# Design review: a minibinder for a bacterial DUF2513 domain-containing protein

The target is a bacterial DUF2513 domain-containing protein.

Target sequence: MEKISIQQLMKLYLDTMDKCGVYLLNESDQVIAHHIFEEFDTGVISFLHINSLQALYDAGWITNEVVCKSSALRTLVMELQQGKEWNIYAVRHSPSWRKVLELADEIKKDNTWDTFI

Starting binder: MSKVEEVYEELREAMQKALEDQSSEEIDDLFFDFLKKAAEKLNLDKNSPEFKKFIEDLLDIIDKVAKDNYGGIADFLKKKLQRAGKRLRRLQ

Co-folded model of the target and the binder:
């Protein structure tokens, strides 16, 4: 099987990032469950993996700052997966989840400023 | 070529298509459609232990086929297949 293209890698990275953000606090439980526990959970493992981020950086699609923040975001989410805060209530109320949602928004803001490559 | 070998080639084709140009949600549908057709071709009851073993065999193939990709791609594809399997079992 051929490697994923850099264009498809970037597309799936952006799709993943779109599923996490402070906006979720204004959404229904069904939207949070779908966006976080189905889409973001699945995508964060692969498309925020350091090897994927490095490929996007080497191709000039993201900055080193975005690599660092995205890698940190992945680490935070994987820690939450291992704990007792892997549920909708925690997404809405936990300080750890607030940090995740805000970091995701910060990354998306940085990507918008840096898309001129 | 045996029916099982045909199904494994169809898995490879679905994986390649998923990594070529499909959105995350289109990948869900792609794997659901693949798995539904594969279960029919192999006469597998979705609630049987044989179906569970079949899913495990497919996950092993994903690991082997996607090993040269970027880190976590195999895990992504396996989670999509597992969700498709759960979705198929919920249909009556």
């Amino acid at each position: 099987m051929e490697k994923i293209s850099i264009q498809q890698l970037m597309k799936l990275y952006l799709d993943t990032m779109d599923k996490c953000g402070v906006y979720l606090l204004n959404e229904s439980d069904q939207v949070i469950a779908h966006h976080i526990f189905e889409e973001f959970d699945t995508g964060v493992i692969s498309f925020l993996h350091i090897n994927s981020l490095q490929a996007l950086y080497d191709a000039g699609w993201i900055t080193n700052e975005v690599v660092c923040k995205s890698s940190a975001l992945r680490t935070l989410v994987m820690e939450l997966q291992q704990g007792k805060e892997w549920n909708i209530y925690a997404v809405r109320h936990s300080p750890s989840w607030r940090k995740v949602l805000e970091l995701a928004d910060e990354i998306k803001k940085d990507n918008t400023w840096d898309t001129f490559i | 070529m045996s029916k099982v070998e045909e199904v494994y080639e169809e898995l490879r084709e679905a994986m390649q298509k998923a990594l070529e140009d499909q959105s995350s949600e289109e990948i869900d549908d792609l794997f659901f459609d693949f798995l539904k057709k594969a279960a029919e071709k192999l006469n597998l009851d979705k609630n049987s232990p044989e179906f569970k073993k079949f899913i495990e065999d497919l996950l092993d193939i994903i690991d082997k086929v996607a090993k040269d990709n970027y880190g976590g791609i195999a895990d992504f594809l396996k989670k999509k297949l597992q969700r498709a399997g759960k979705r198929l079992r919920r249909l009556q």

Structures and effects alike are computed, not measured, with each effect taken from comparing the scores of predicted interfaces.

1. The first mutant changes Ile73 to Val in binder helix 4. The isoleucine rests against target Ile4 and Phe47, and its backbone hydrogen-bonds to target Ser46. The score is essentially unchanged, so the starting design remains the incumbent. Valine keeps the backbone bond but loses the packing, suggesting that a slightly smaller hydrophobic residue suffices.

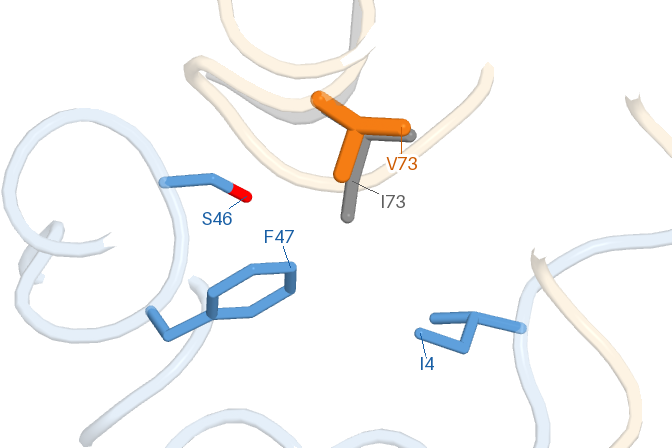
Ile73 to Val, with the old side chain gray, the new one orange, and target Ile4, Ser46 and Phe47 blue. Each close-up shows one of several predicted models, with close polar atoms joined by dashes; some don't hold up in repeat predictions, and the text doesn't count them.

2. Binder loop changes Asp21 to Thr and Gly71 to His come together. The aspartate's backbone bonds to target Lys11, while the glycine grazes target Ile45, Ser46, His49, Asn51 and Ser52. This mutant is a poorer predicted binder. His71 engages target Asn51 and Ser52, but Thr21 has no lasting contact, and binder backbone bonds to target Gln8 and Ser46 disappear. Either change could be responsible.

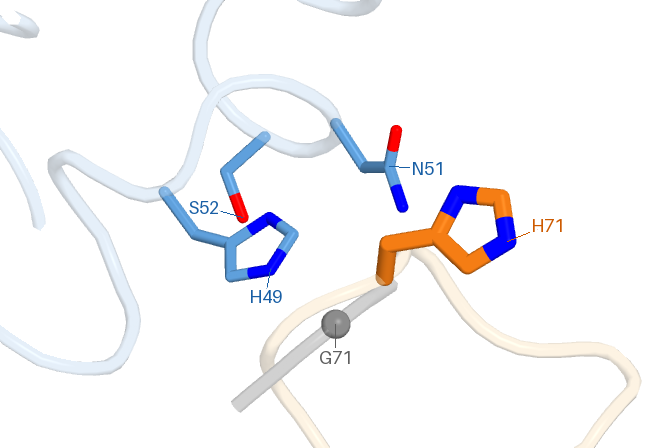
Gly71 to His, with target His49, Asn51 and Ser52.

3. Changing Lys80 to Ser in binder helix 4 replaces a residue that forms a salt bridge with target Glu39 and lies against target Thr42. By the score, the result is inferior. Serine holds neither contact, probably because it is short and uncharged, and binder Ser24 and Glu25 lose their hydrogen bonds to target Glu39 and His34.

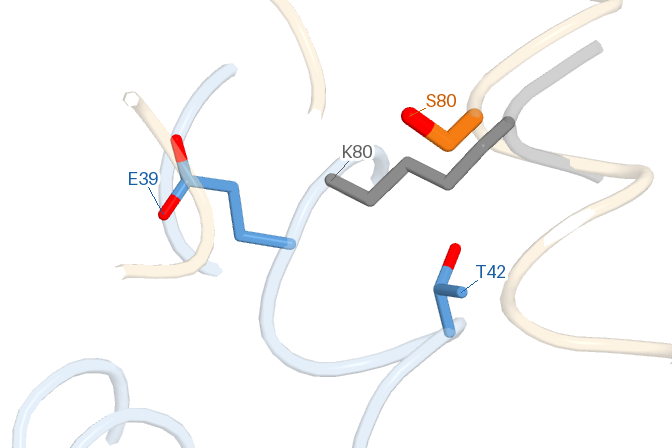
Lys80 to Ser, with target Glu39 and Thr42.

4. The same binder residue, partner to target Glu39 and Thr42, goes from Lys80 to Phe. The mutant is a far poorer predicted binder and cannot be placed reliably on the target. A bulky, uncharged ring plausibly suits this acidic spot even less than serine does.

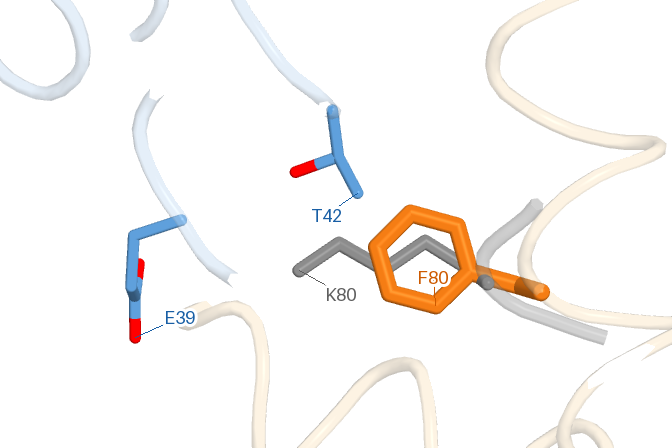
Lys80 to Phe, with target Glu39 and Thr42.

5. In binder helix 1, Glu20 to Lys reverses the charge of a residue that only brushes target Gln8. This is a better predicted binder and becomes the incumbent. Lysine also just brushes Gln8, so the contacts do not explain the gain. Less negative charge near an acidic target may help.

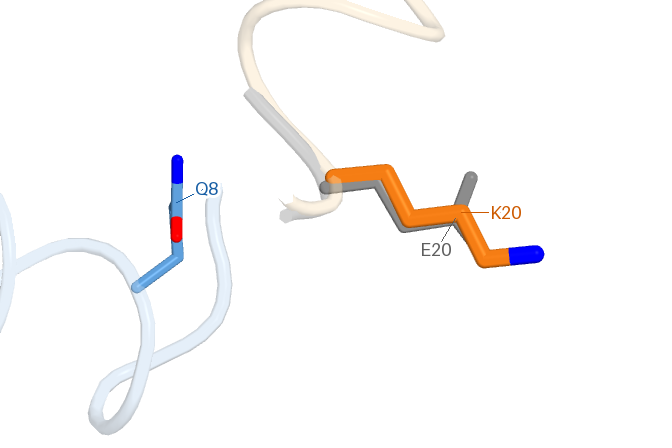
Glu20 to Lys, with target Gln8.

6. Ser23 to Asp is paired with Asp68 to Asn, both in binder loops. The serine lightly touches target Lys11, Leu12 and Asp15, and the aspartate skims target Lys3. The pair scores as inferior to the incumbent. Both new residues stay peripheral, while binder Ala18 loses its bond to target Gln8. Repulsion between binder Asp23 and target Asp15 is possible, but neither change is tested alone.

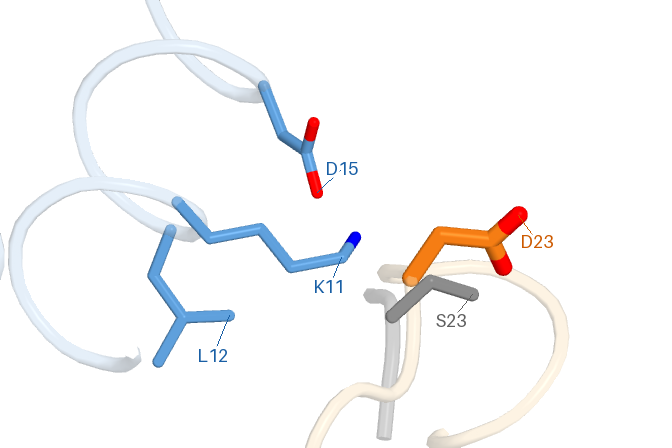
Ser23 to Asp, with target Lys11, Leu12 and Asp15.

7. Gln22 to Asp alters a binder loop residue whose backbone hydrogen-bonds to target Gln8. A far poorer predicted binder results. Asp22 finds no stable partner, and the bonds from binder Ala18 to target Gln8 and binder Ser24 to target Glu39 vanish. New contacts elsewhere, with target Met1, Glu2 and Ser52, suggest that the binder shifts as this loop lets go.

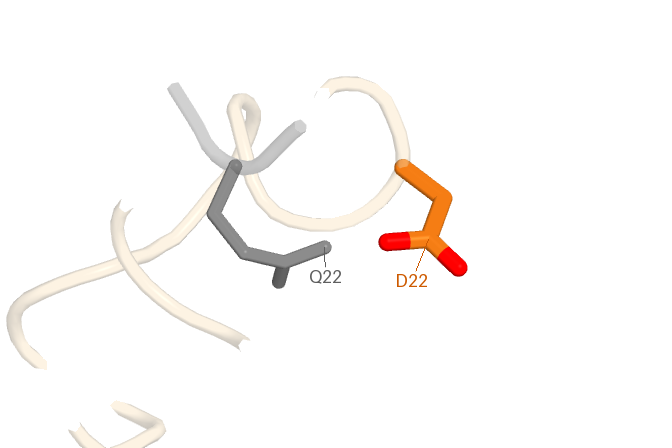
Gln22 to Asp, with the old binder laid onto the new pose and no target residue near enough to draw.

8. Binder helix 1 takes Arg12 to Tyr, where the arginine scarcely reaches target Met1. The score is about level, and the incumbent stays. Tyrosine lies against Met1 and hydrogen-bonds to its backbone, but binder Tyr70 loses its packing on target Lys3, which may cancel the benefit.

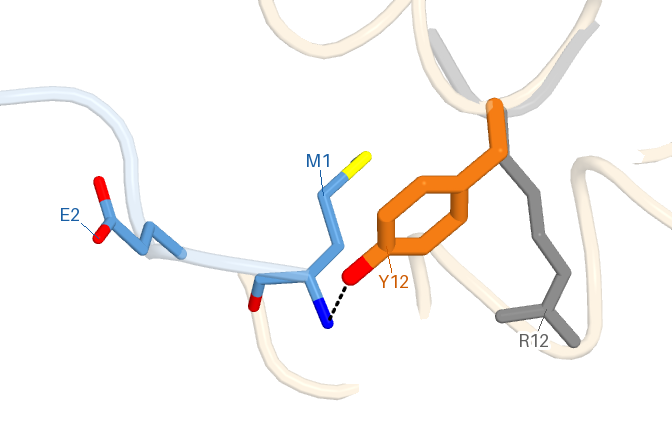
Arg12 to Tyr, with target Met1 and Glu2.

9. This mutant combines Ala18 to His in binder helix 1 with Asn69 to Trp in a binder loop. The alanine's backbone bonds to target Gln8; the asparagine meets target Lys3 and bonds to the backbone of target Ile4. It is far inferior by the score. No dependable bound arrangement emerges, and either larger side chain might crowd these close approaches.

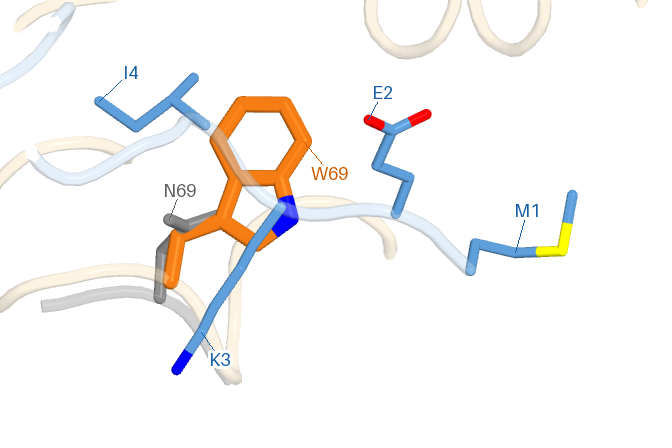
Asn69 to Trp, with target Met1, Glu2, Lys3 and Ile4.

10. Asp21 to Tyr changes the binder loop residue whose backbone bonds to target Lys11. Predicted binding is poorer. Tyrosine merely grazes target Gln8 and Lys11, and the bond is lost, as in the mutant carrying Thr21. Aspartate may help shape the loop for that bond.

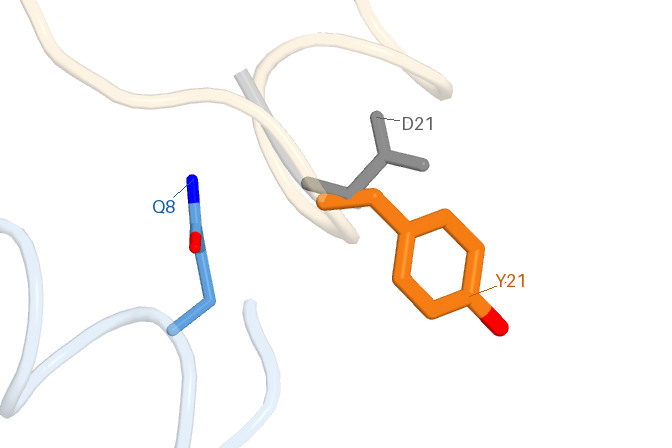
Asp21 to Tyr, with target Gln8.

11. In binder helix 4, Ile73 to Lys replaces the side chain lying against target Ile4 and Phe47. The mutant is a much poorer predicted binder, with no trustworthy placement on the target. Since valine is tolerated, the likely problem is burying a charge in a hydrophobic patch.

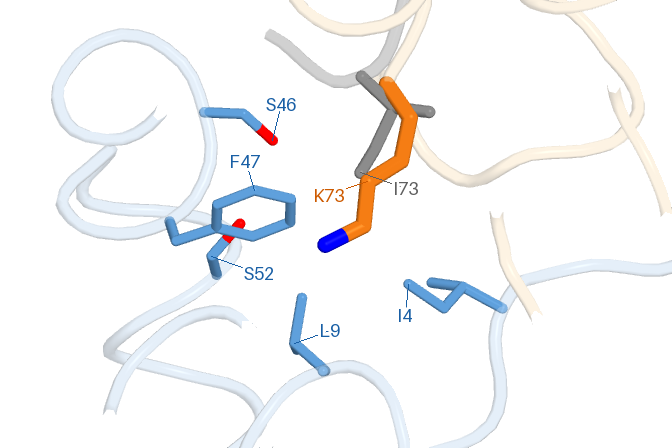
Ile73 to Lys, laid onto the earlier design's pose, with target Ile4, Leu9, Ser46, Phe47 and Ser52.

12. Gly72 to Tyr adds a ring at a binder loop position that skims target Ile45, Ser46 and His49. Superior by the score, this mutant becomes the incumbent. Tyrosine settles against target His49, Asn51 and Ser52, and its backbone takes over the bond to target Ser46 from binder Ile73. The ring probably covers surface that glycine leaves open.

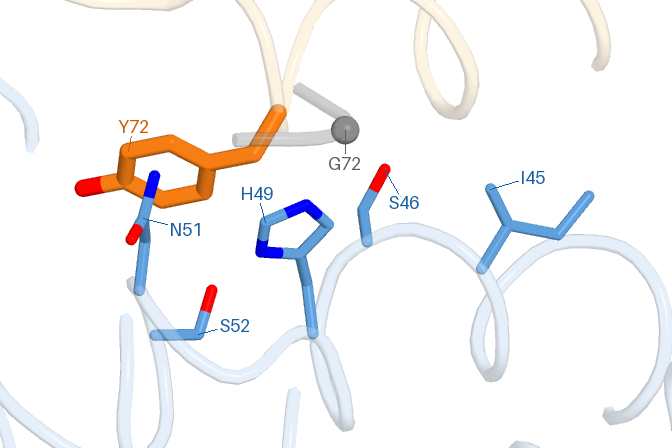
Gly72 to Tyr, with target Ile45, Ser46, His49, Asn51 and Ser52.

13. Arg12 to Trp in binder helix 1 accompanies Arg83 to Lys in helix 4. Arg12 now has no lasting contact, while Arg83 leans on target Glu38 and hydrogen-bonds to target Thr42. Together they give a poorer predicted binder. Trp12 rests on target Met1, but Lys83 only brushes target Glu38, Glu39 and Thr42. Losing the Thr42 bond may matter, though the changes are not separated.

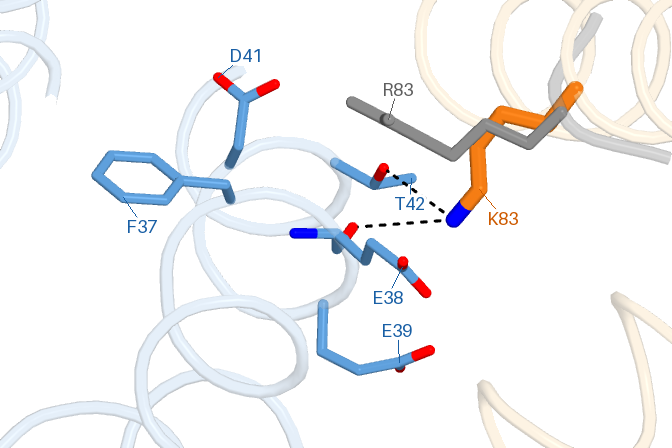
Arg83 to Lys, with target Phe37, Glu38, Glu39, Asp41 and Thr42.

14. The binder next takes Asn69 to Gln and Arg83 to Asn. In the incumbent, loop residue Asn69 just reaches target Lys3, and Arg83 contacts target Glu38 and Thr42. The mutant is a better predicted binder, and both changes carry forward. Gln69 lies against target Met1 and Lys3 and bonds to the backbone of target Glu2 and Ile4, while Asn83 keeps the Thr42 bond. Glutamine's extra reach is a plausible reason, but credit belongs to the pair.

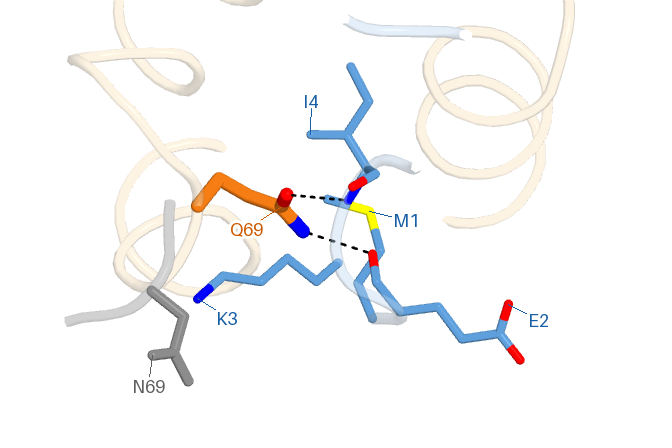
Asn69 to Gln, with target Met1, Glu2, Lys3 and Ile4.

15. Ser24 to Asp falls in binder helix 2, where serine hydrogen-bonds to target Glu39 and meets target Asp15 through packing and a backbone bond. The score marks it as inferior. Aspartate keeps the Asp15 contacts but puts a negative charge beside Glu39, whose salt bridge with binder Lys80 is lost. Repulsion is the likely cause.

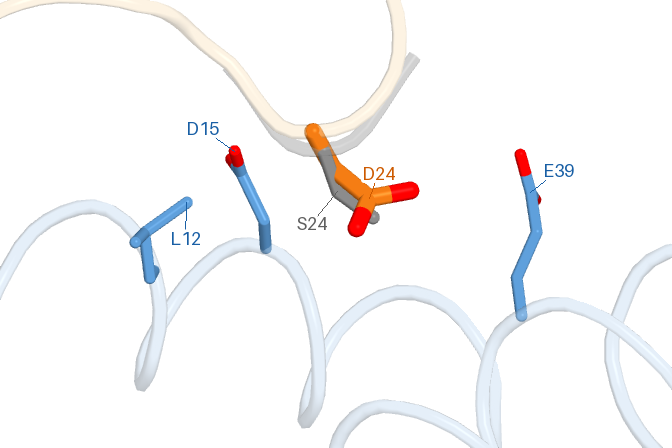
Ser24 to Asp, with target Leu12, Asp15 and Glu39.

16. A turn further along binder helix 2, Asp28 to Ser replaces a carboxylate lying near target Glu39. This mutant is superior by the score and takes over as the incumbent. Serine hydrogen-bonds to Glu39, apparently turning repulsion into attraction. Binder Ile27 and Tyr70 also gain packing on target Leu12 and Leu9 respectively, while binder Gln69 loses its packing on target Met1.

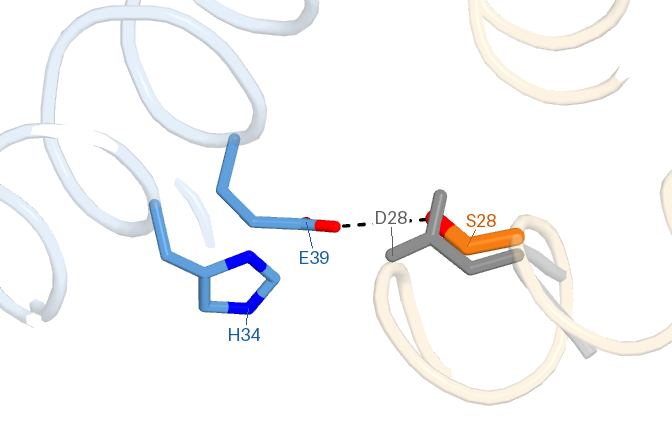
Asp28 to Ser, with target His34 and Glu39.

The best design overall carries Glu20 to Lys, Asp28 to Ser, Asn69 to Gln, Gly72 to Tyr and Arg83 to Asn. It is a far better predicted binder than the start, and its interface is modelled with confidence.

Final binder: MSKVEEVYEELREAMQKALKDQSSEEISDLFFDFLKKAAEKLNLDKNSPEFKKFIEDLLDIIDKVAKDQYGYIADFLKKKLQNAGKRLRRLQ

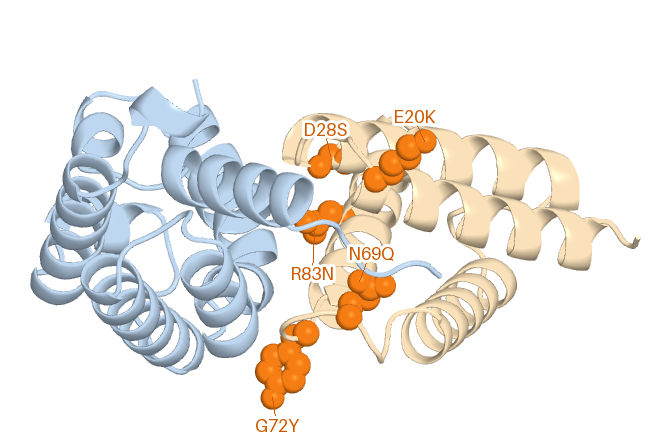
The final complex, with the target pale blue, the binder pale orange and the changed side chains as orange spheres.

Around target Glu39, the predictions favor hydrogen-bond donors and positive charge: serine at binder positions 24 and 28, and lysine at 80. Nearby, binder Lys79 pairs with target Asp41, and binder Asn83 bonds to target Thr42. Avoid aspartate at 24 or 28, and keep the lysine at 80.

At the hydrophobic patch of target Ile4 and Phe47, they favor isoleucine or valine at binder position 73 and strongly disfavor lysine. Binder Leu19, Tyr70 and Phe76 also cover this patch, though none is varied. Tyrosine at binder position 72 extends the packing to target Ile45 and His49.

Elsewhere, the predictions favor preserving backbone hydrogen bonds. Binder Gln69 offers an amide to the target's N-terminal backbone, while binder Ala18, Asp21 and Gln22 hold target Gln8 and Lys11, with lysine preferred to glutamate at binder position 20. Avoid disturbing that loop or enlarging binder positions 18 and 69 together. Extra aromatic contact from binder position 12 to target Met1 brings no predicted gain.